A protein surface that mixes oily and charged side chains poses an awkward chemical problem. A binder has to cover the hydrocarbon while leaving the charges either paired or in water. The helical site here, on a RiboL-PSP-HEPN domain-containing protein from Enterobacterales, offered such a mixture to a 77-residue, three-helix minibinder.

Target sequence: MEFNISNPTAEELITSCWVELTKITALIEQMGSTHPPVSYLTKYSIIKACGTIECSFKAVISDHQYHGVPPQIQNFIDEKFRNSSMNPNYGNIEKSLRWFDKEWGKNFKKNINAHEHKERILDSLNSLCTARNVFSHGQNPTASFSNVIQYFKDCVLVIEIIEKSLSNEVNAV

Starting binder: RDRDDRDRDRDREDRLADYLRRNRRLLRRFFPKEAREDLKKQVEKVLKEKLKGAPPEEQKKIMEEFEELFKEIFRNM

Here is the predicted structure of the unmutated complex.
């Protein structure tokens, strides 16, 4: 596996999605990318990829303390966070981190801003979320299948950065 | 906390199943039954046209891979 994700739930979700995207890549290469069914496979891939990133970021954040709190707090986390419908955009991720610990939100901003590929990964995160949102407006997304592949890989980097941000210790400063 | 580790594993499996069910519901909204079968038929037609002239063994392998992939895709919906 090429991703560096420690949370077992997120790792399984991301790996499963990546394997499926790889198989769809091979199919599209065999067919040729200009045929009408490629657009449907791209739509499927957008929904799968964005949903995977949403579930993964929620799992990473919630699992950090889920088993260490009383059942009443577990129920609150389930009802208000895990089961919510939430786009995995930068604002929602940063806000979610602050709900649990203000320092996690500060760490996330700092770690994102220090990343070598900050602009690309933030553009990819926004693009994946925008591509899924276009469906709710009755429109077709303009992203190609190869765009979706790149967006997913960069969004997994965001998940890795979230995991680094769940620490209250001084990072490599 | 050996017992807590075992409870965490069981709770993780339950949460994973819940995440997958919600993702499946979203996928079903955009891919109703007719759309699924139509997509599979369209891909099959394109593959058969592209494989015209390939060795029969290669055609069989690629079509089997196609069938397996679509079983997985439909299983996720």
């Amino acid at each position: 596996m090429e991703f560096n994700i420690s949370n077992p739930t997120a790792e399984e979700l991301i790996t499963s999605c990546w394997v499926e995207l790889t198989k769809i890549t091979a199919l599209i290469e065999q067919m040729g990318s200009t045929h009408p069914p490629v657009s449907y496979l791209t739509k499927y891939s957008i929904i799968k990829a964005c949903g995977t990133i949403e579930c993964s970021f929620k799992a990473v954040i919630s699992d950090h303390q889920y088993h260490g709190v009383p059942p009443q707090i577990q129920n609150f986390i389930d009802e208000k966070f895990r089961n919510s419908s939430m786009n995995p955009n930068y604002g929602n991720i940063e806000k979610s981190l602050r709900w649990f610990d203000k320092e996690w939100g500060k760490n996330f901003k700092k770690n994102i801003n220090a990343h070598e590929h900050k602009e690309r990964i933030l553009d990819s995160l926004n693009s994946l979320c925008t591509a899924r949102n276009v469906f709710s407006h009755g429109q077709n997304p303009t992203a190609s299948f190869s765009n979706v592949i790149q967006y997913f890989k960069d969004c997994v980097l965001v998940i890795e950065i979230i995991e680094k941000s769940l620490s209250n210790e001084v990072n490599a400063v | 906390r050996d017992r807590d580790d075992r409870d965490r594993d069981r709770d993780r499996e339950d949460r994973l199943a819940d995440y997958l069910r919600r993702n499946r519901r979203l996928l079903r909204r955009f891919f109703p039954k007719e759309a699924r079968e139509d997509l599979k038929k369209q891909v099959e037609k394109v593959l058969k046209e592209k494989l015209k002239g390939a060795p029969p063994e290669e055609q069989k392998k690629i079509m089997e891979e196609f069938e397996e992939l679509f079983k997985e895709i439909f299983r996720n919906m």

All structures and binding outcomes here came from a model's predictions, and none was measured. Each variant was compared with its parent, the best design up to that point.

Changing Tyr19 to Met, in the binder's first helix, gave a better predicted binder. Tyrosine had rested against the target's Leu13 and Cys55, whereas methionine kept Cys55 and reached Ala59 and Arg82. A flexible chain may have fitted there more easily than a rigid ring. Nearby, binder Arg22 gained a salt bridge to target Glu54, and binder Asn23 a hydrogen bond to the backbone of target Ile47. This variant became the parent.

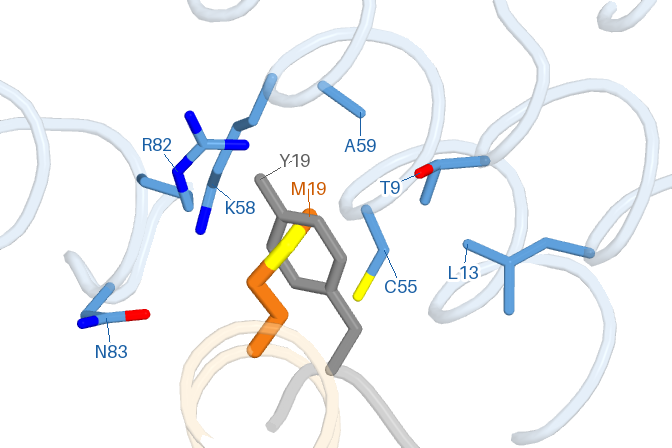
Tyr19 to Met near target Leu13, Cys55, Ala59 and Arg82, with the old side chain gray, the new one orange and target residues blue. Dashes in these pictures mark polar contacts in a single prediction; the text counts only contacts that most of the models share.

Leu26 to Val, Leu27 to His and Leu47 to Met were together strongly disfavored by the calculation. In the first helix, the shorter valine lost the target's Arg132, and histidine put a polar ring against its Tyr44 and Ile47. In the second, methionine lost target Leu27. Each could have weakened the nonpolar fit, but their effects could not be separated.

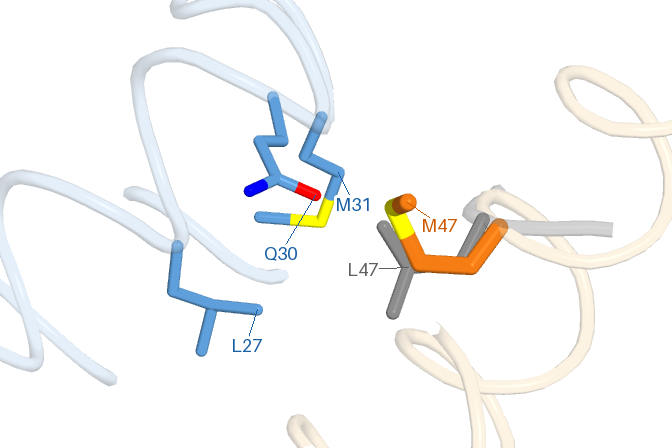
Leu47 to Met beside target Leu27, Gln30 and Met31.

With Arg29 to Gln, Phe30 to His and Asp38 to Glu, predicted binding was about the same. Histidine preserved the phenylalanine's contacts with target Ile47 and Phe135 and added Lys43, so another flat ring seemed acceptable. Glutamine gave up only a faint contact with target Ser136, and glutamate lost the hydrogen bond to target Tyr40.

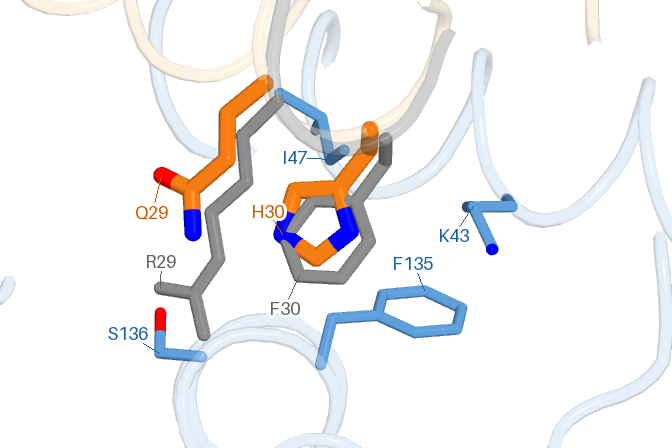
Phe30 to His and Arg29 to Gln near target Lys43, Ile47, Phe135 and Ser136.

A variant carrying Asn23 to Asp, Phe31 to Tyr and Leu69 to Ile was predicted to bind far worse. Aspartate gained a salt bridge to target Arg132, but lacked asparagine's hydrogen-bond donor and brought a charge beside target Ile47. Tyrosine, in the binder's loop, traded target Tyr44 for Phe135, and isoleucine in the third helix lost target Ile24. Whichever was responsible, the new salt bridge did not compensate.

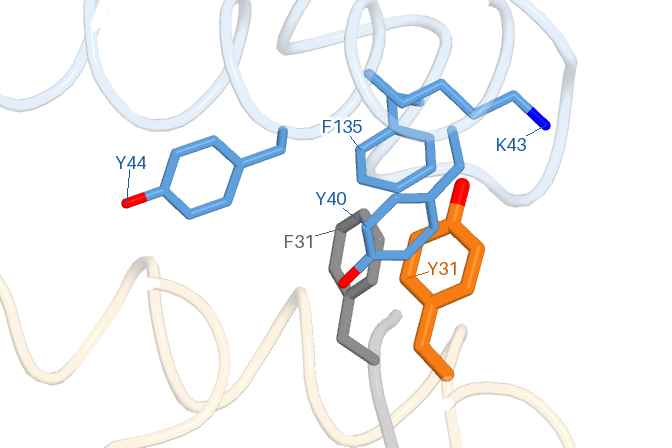
Phe31 to Tyr among target Tyr40, Lys43, Tyr44 and Phe135.

Asp7 to Val left the prediction essentially unchanged. Neither side chain, near the binder's N-terminus, made lasting contact with the target. The hydrogen bond from binder Asn23 also disappeared, suggesting that it mattered little.

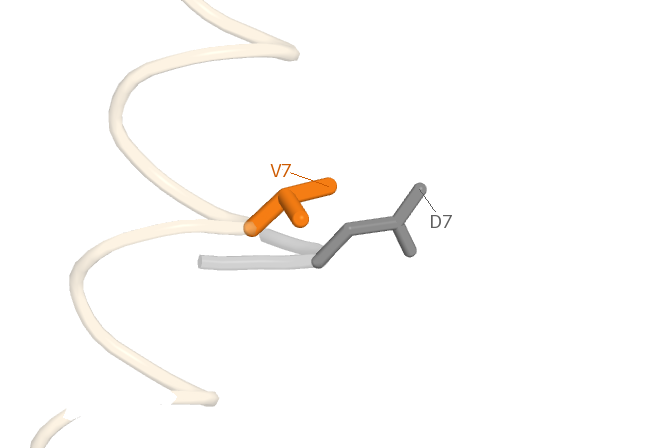
Asp7 to Val, with no target residue close enough to draw.

Leu39 to Lys made a much poorer predicted binder. From the second helix, leucine had nestled against the target's Pro37, Tyr40 and Leu41, and lysine retained only Tyr40. This nonpolar patch probably suited a branched hydrocarbon far better than a charge that is costly to remove from water.

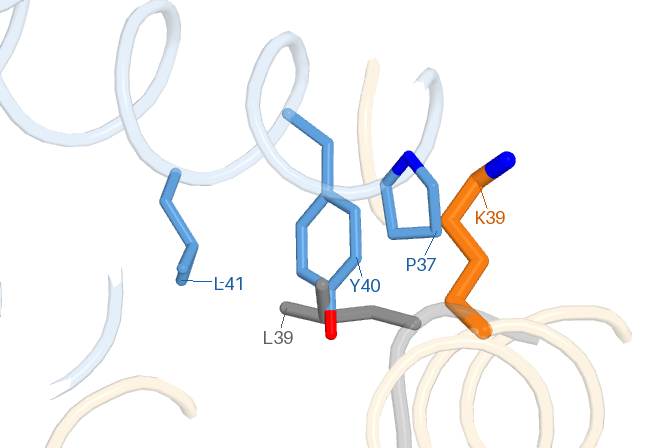
Leu39 to Lys beside target Pro37, Tyr40 and Leu41.

The calculation was indifferent to Asp18 to Tyr. This first-helix aspartate had only grazed target Asn83, and the aromatic ring found no steady partner.

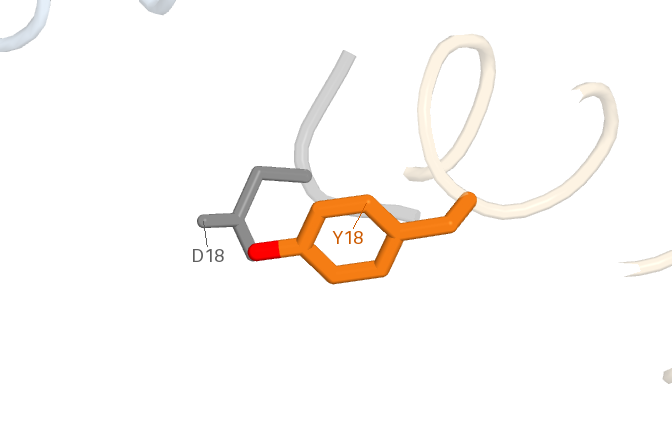
Asp18 to Tyr, with the old binder laid onto the new pose and no target residue close enough to draw.

Combining Phe31 to Ile, Leu39 to Arg and Leu69 to Lys was heavily disfavored, and the model could not place the binder with confidence. In the parent, these residues had covered the target's Tyr40 and Tyr44, its Pro37 and Leu41, and its Ile24 and Leu27, respectively. Removing a ring and adding charges plausibly spoiled that cover, though no new contacts could be trusted.

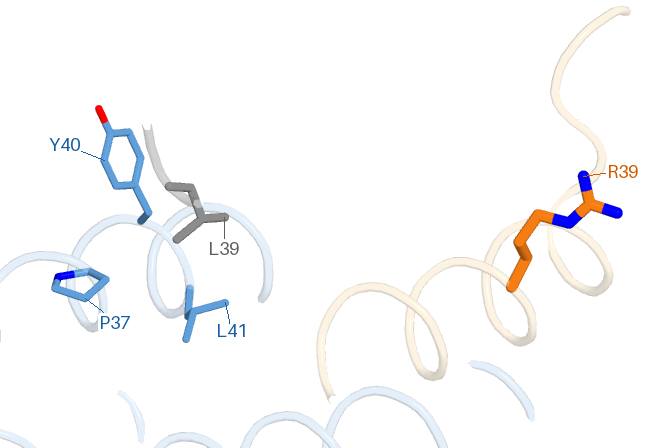
Leu39 to Arg near target Pro37, Tyr40 and Leu41, with the variant laid onto the earlier design's pose.

Predicted binding fell sharply with Ala35 to Asp, Val46 to Phe and Leu47 to Pro, all in the second helix. Aspartate paired with target Lys43, but phenylalanine exchanged target His35 for Gln30, and proline abandoned target Leu27, Gln30 and Met31. Proline also lacks the backbone hydrogen a helix needs, making it a likely but unproven culprit.

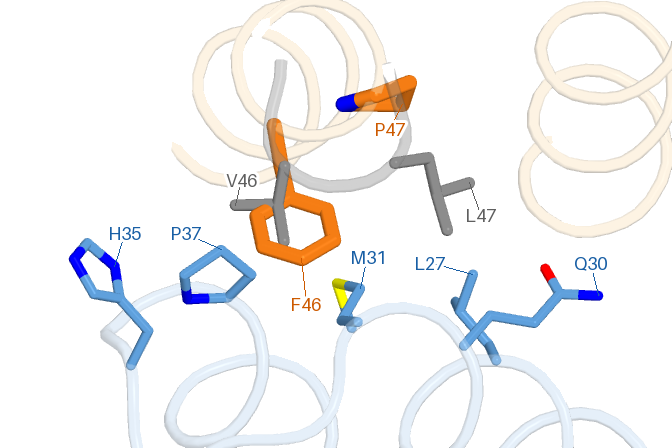
Val46 to Phe and Leu47 to Pro near target Leu27, Gln30, Met31, His35 and Pro37.

Asp38 to Lys, Leu47 to Phe and Met77 to Ala produced a far poorer predicted binder. Lysine lost target Tyr40, and the terminal alanine lost a slight touch on target Tyr44. Phenylalanine kept all of leucine's partners. Its bulk may have been awkward, but the contacts did not explain so large a drop.

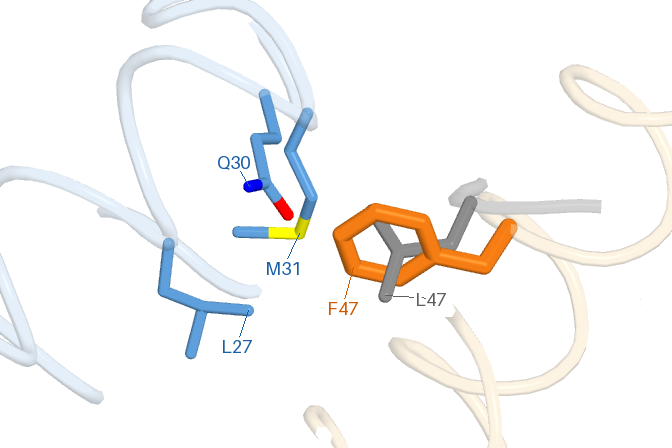
Leu47 to Phe against target Leu27, Gln30 and Met31.

The set of Asn23 to Met, Ile62 to Val and Ile73 to Met was predicted to bind better. Met23 gave up the hydrogen bond but lay along the target's Ile47, Lys48 and Gly51. In the third helix, Val62 still met target Gln30. Met73 kept target Ile24 and Tyr44, added Glu20 and Leu41, and hydrogen-bonded to Tyr44 through its backbone. The methionines' longer reach may have helped, although no substitution was tested alone. This became the new parent.

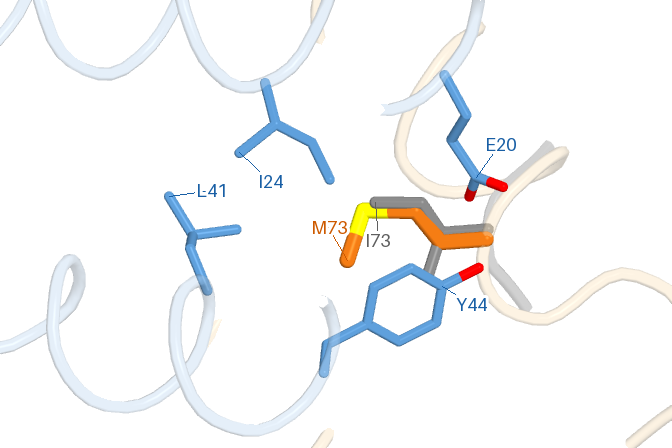
Ile73 to Met among target Glu20, Ile24, Leu41 and Tyr44.

Val43 to Ile made no appreciable difference to predicted binding. The larger side chain in the second helix kept target Leu27, Met31 and Pro37 and added Leu41, while binder Asp38 lost target Tyr40. The patch apparently had room for either residue.

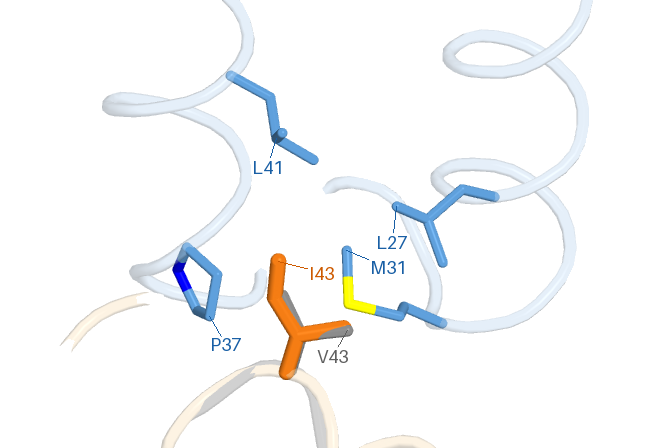
Val43 to Ile beside target Leu27, Met31, Pro37 and Leu41.

Arg22 to Pro was neither favored nor disfavored. The salt bridge to target Glu54 vanished, while contact with Ser85 remained. That charge pair evidently added little in the model, perhaps because water competed for it.

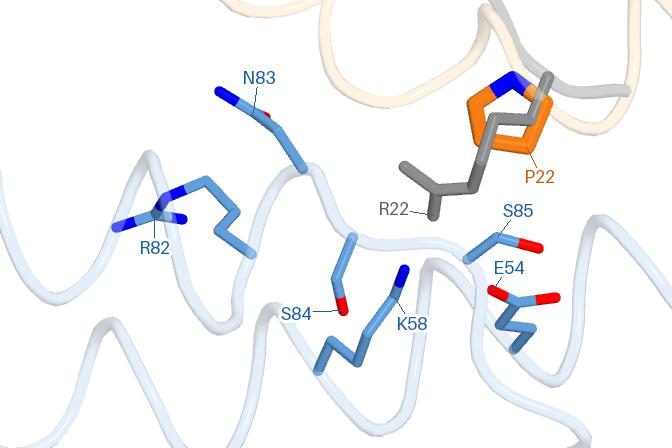
Arg22 to Pro near target Glu54, Lys58, Arg82 and Ser85.

After Leu16 to Ile, the prediction held level. This first-helix position moved from target Leu13 to Thr9, apparently swapping one modest contact for another.

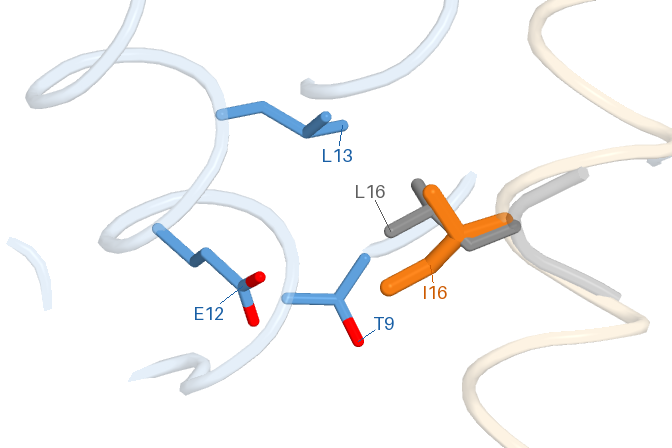
Leu16 to Ile near target Thr9, Glu12 and Leu13.

Ala35 to Arg was predicted to bind about as well as the parent. Arginine leaned on target Tyr40, which alanine had only brushed, while binder Asp38 made less contact with that ring. The two shifts may have cancelled.

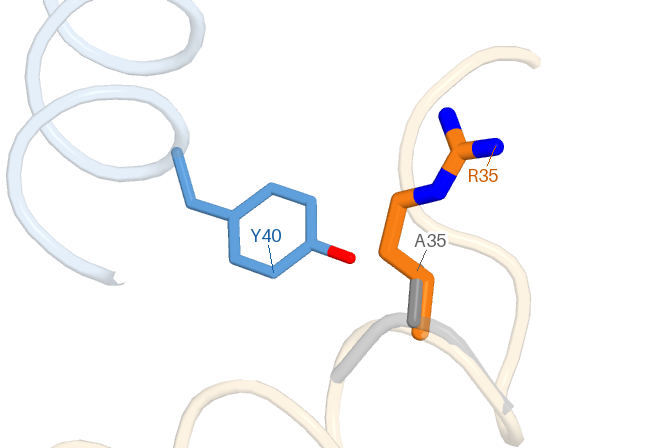
Ala35 to Arg beside target Tyr40.

Arg22 to Pro, Val43 to Ile and Val46 to Ile together were also neutral in the calculation. Proline again lost the salt bridge and Ile43 again reached target Leu41. Ile46 kept valine's contacts with target Met31, His35 and Pro37, consistent with its similar branched shape.

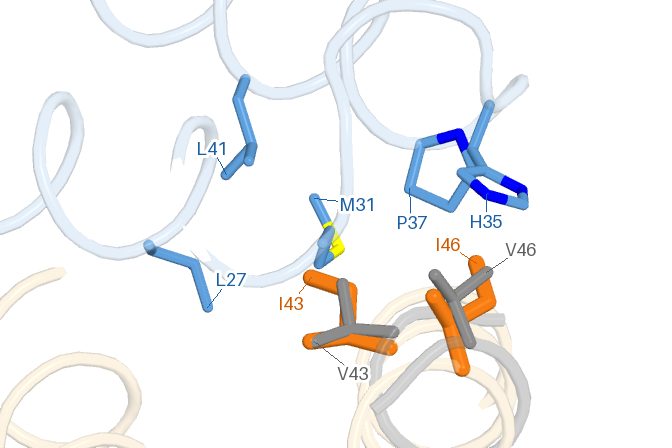
Val43 to Ile and Val46 to Ile near target Leu27, Met31, His35, Pro37 and Leu41.

Little changed in predicted binding with Leu16 to Ile, Gln42 to Glu and Met77 to Leu. Isoleucine again shifted to target Thr9, glutamate touched target Pro37 as glutamine had, and position 77 stayed clear of the target. The main nonpolar contacts survived, which probably explained the tie.

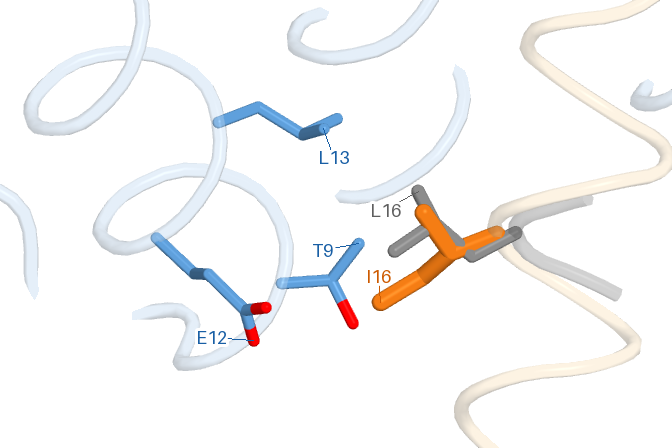
Leu16 to Ile, as part of the combined variant, near target Thr9, Glu12 and Leu13.

The best design therefore carried Tyr19 to Met, Asn23 to Met, Ile62 to Val and Ile73 to Met. It was a better predicted binder than the start, with a confidently modelled interface.

Final binder: RDRDDRDRDRDREDRLADMLRRMRRLLRRFFPKEAREDLKKQVEKVLKEKLKGAPPEEQKKVMEEFEELFKEMFRNM

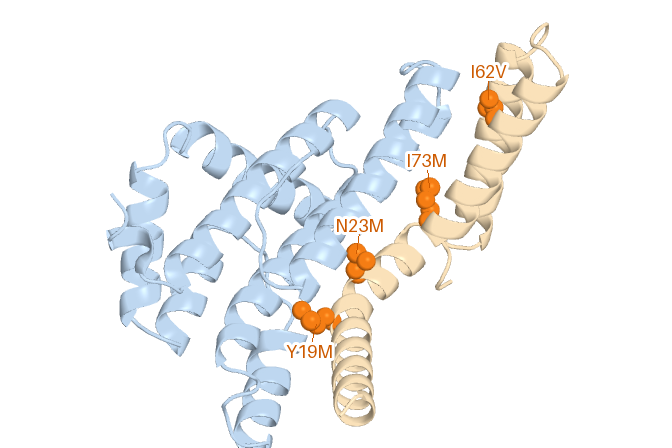
The final complex, with the target pale blue, the binder pale orange and side chains that differ from the start as orange spheres.

The predictions favored well-fitted nonpolar side chains across this site. The clearest evidence was for binder Leu39 against target Pro37, Tyr40 and Leu41, and for Met19 against target Cys55, Ala59 and Arg82. Grouped substitutions supported methionines at binder positions 23 and 73, near target Ile47 and Tyr44, and keeping the binder's Leu26, Leu27, Phe31, Leu47 and Leu69. Valine or isoleucine served at binder positions 43 and 46, over target Met31 and Pro37, while positions 7, 18, 22 and 35 tolerated very different residues.

The calculations argued against a positive charge at binder position 39 and, less directly, against replacing Leu47 or putting polar groups on the other nonpolar contacts. They gave no reason to trade hydrophobic cover for a salt bridge.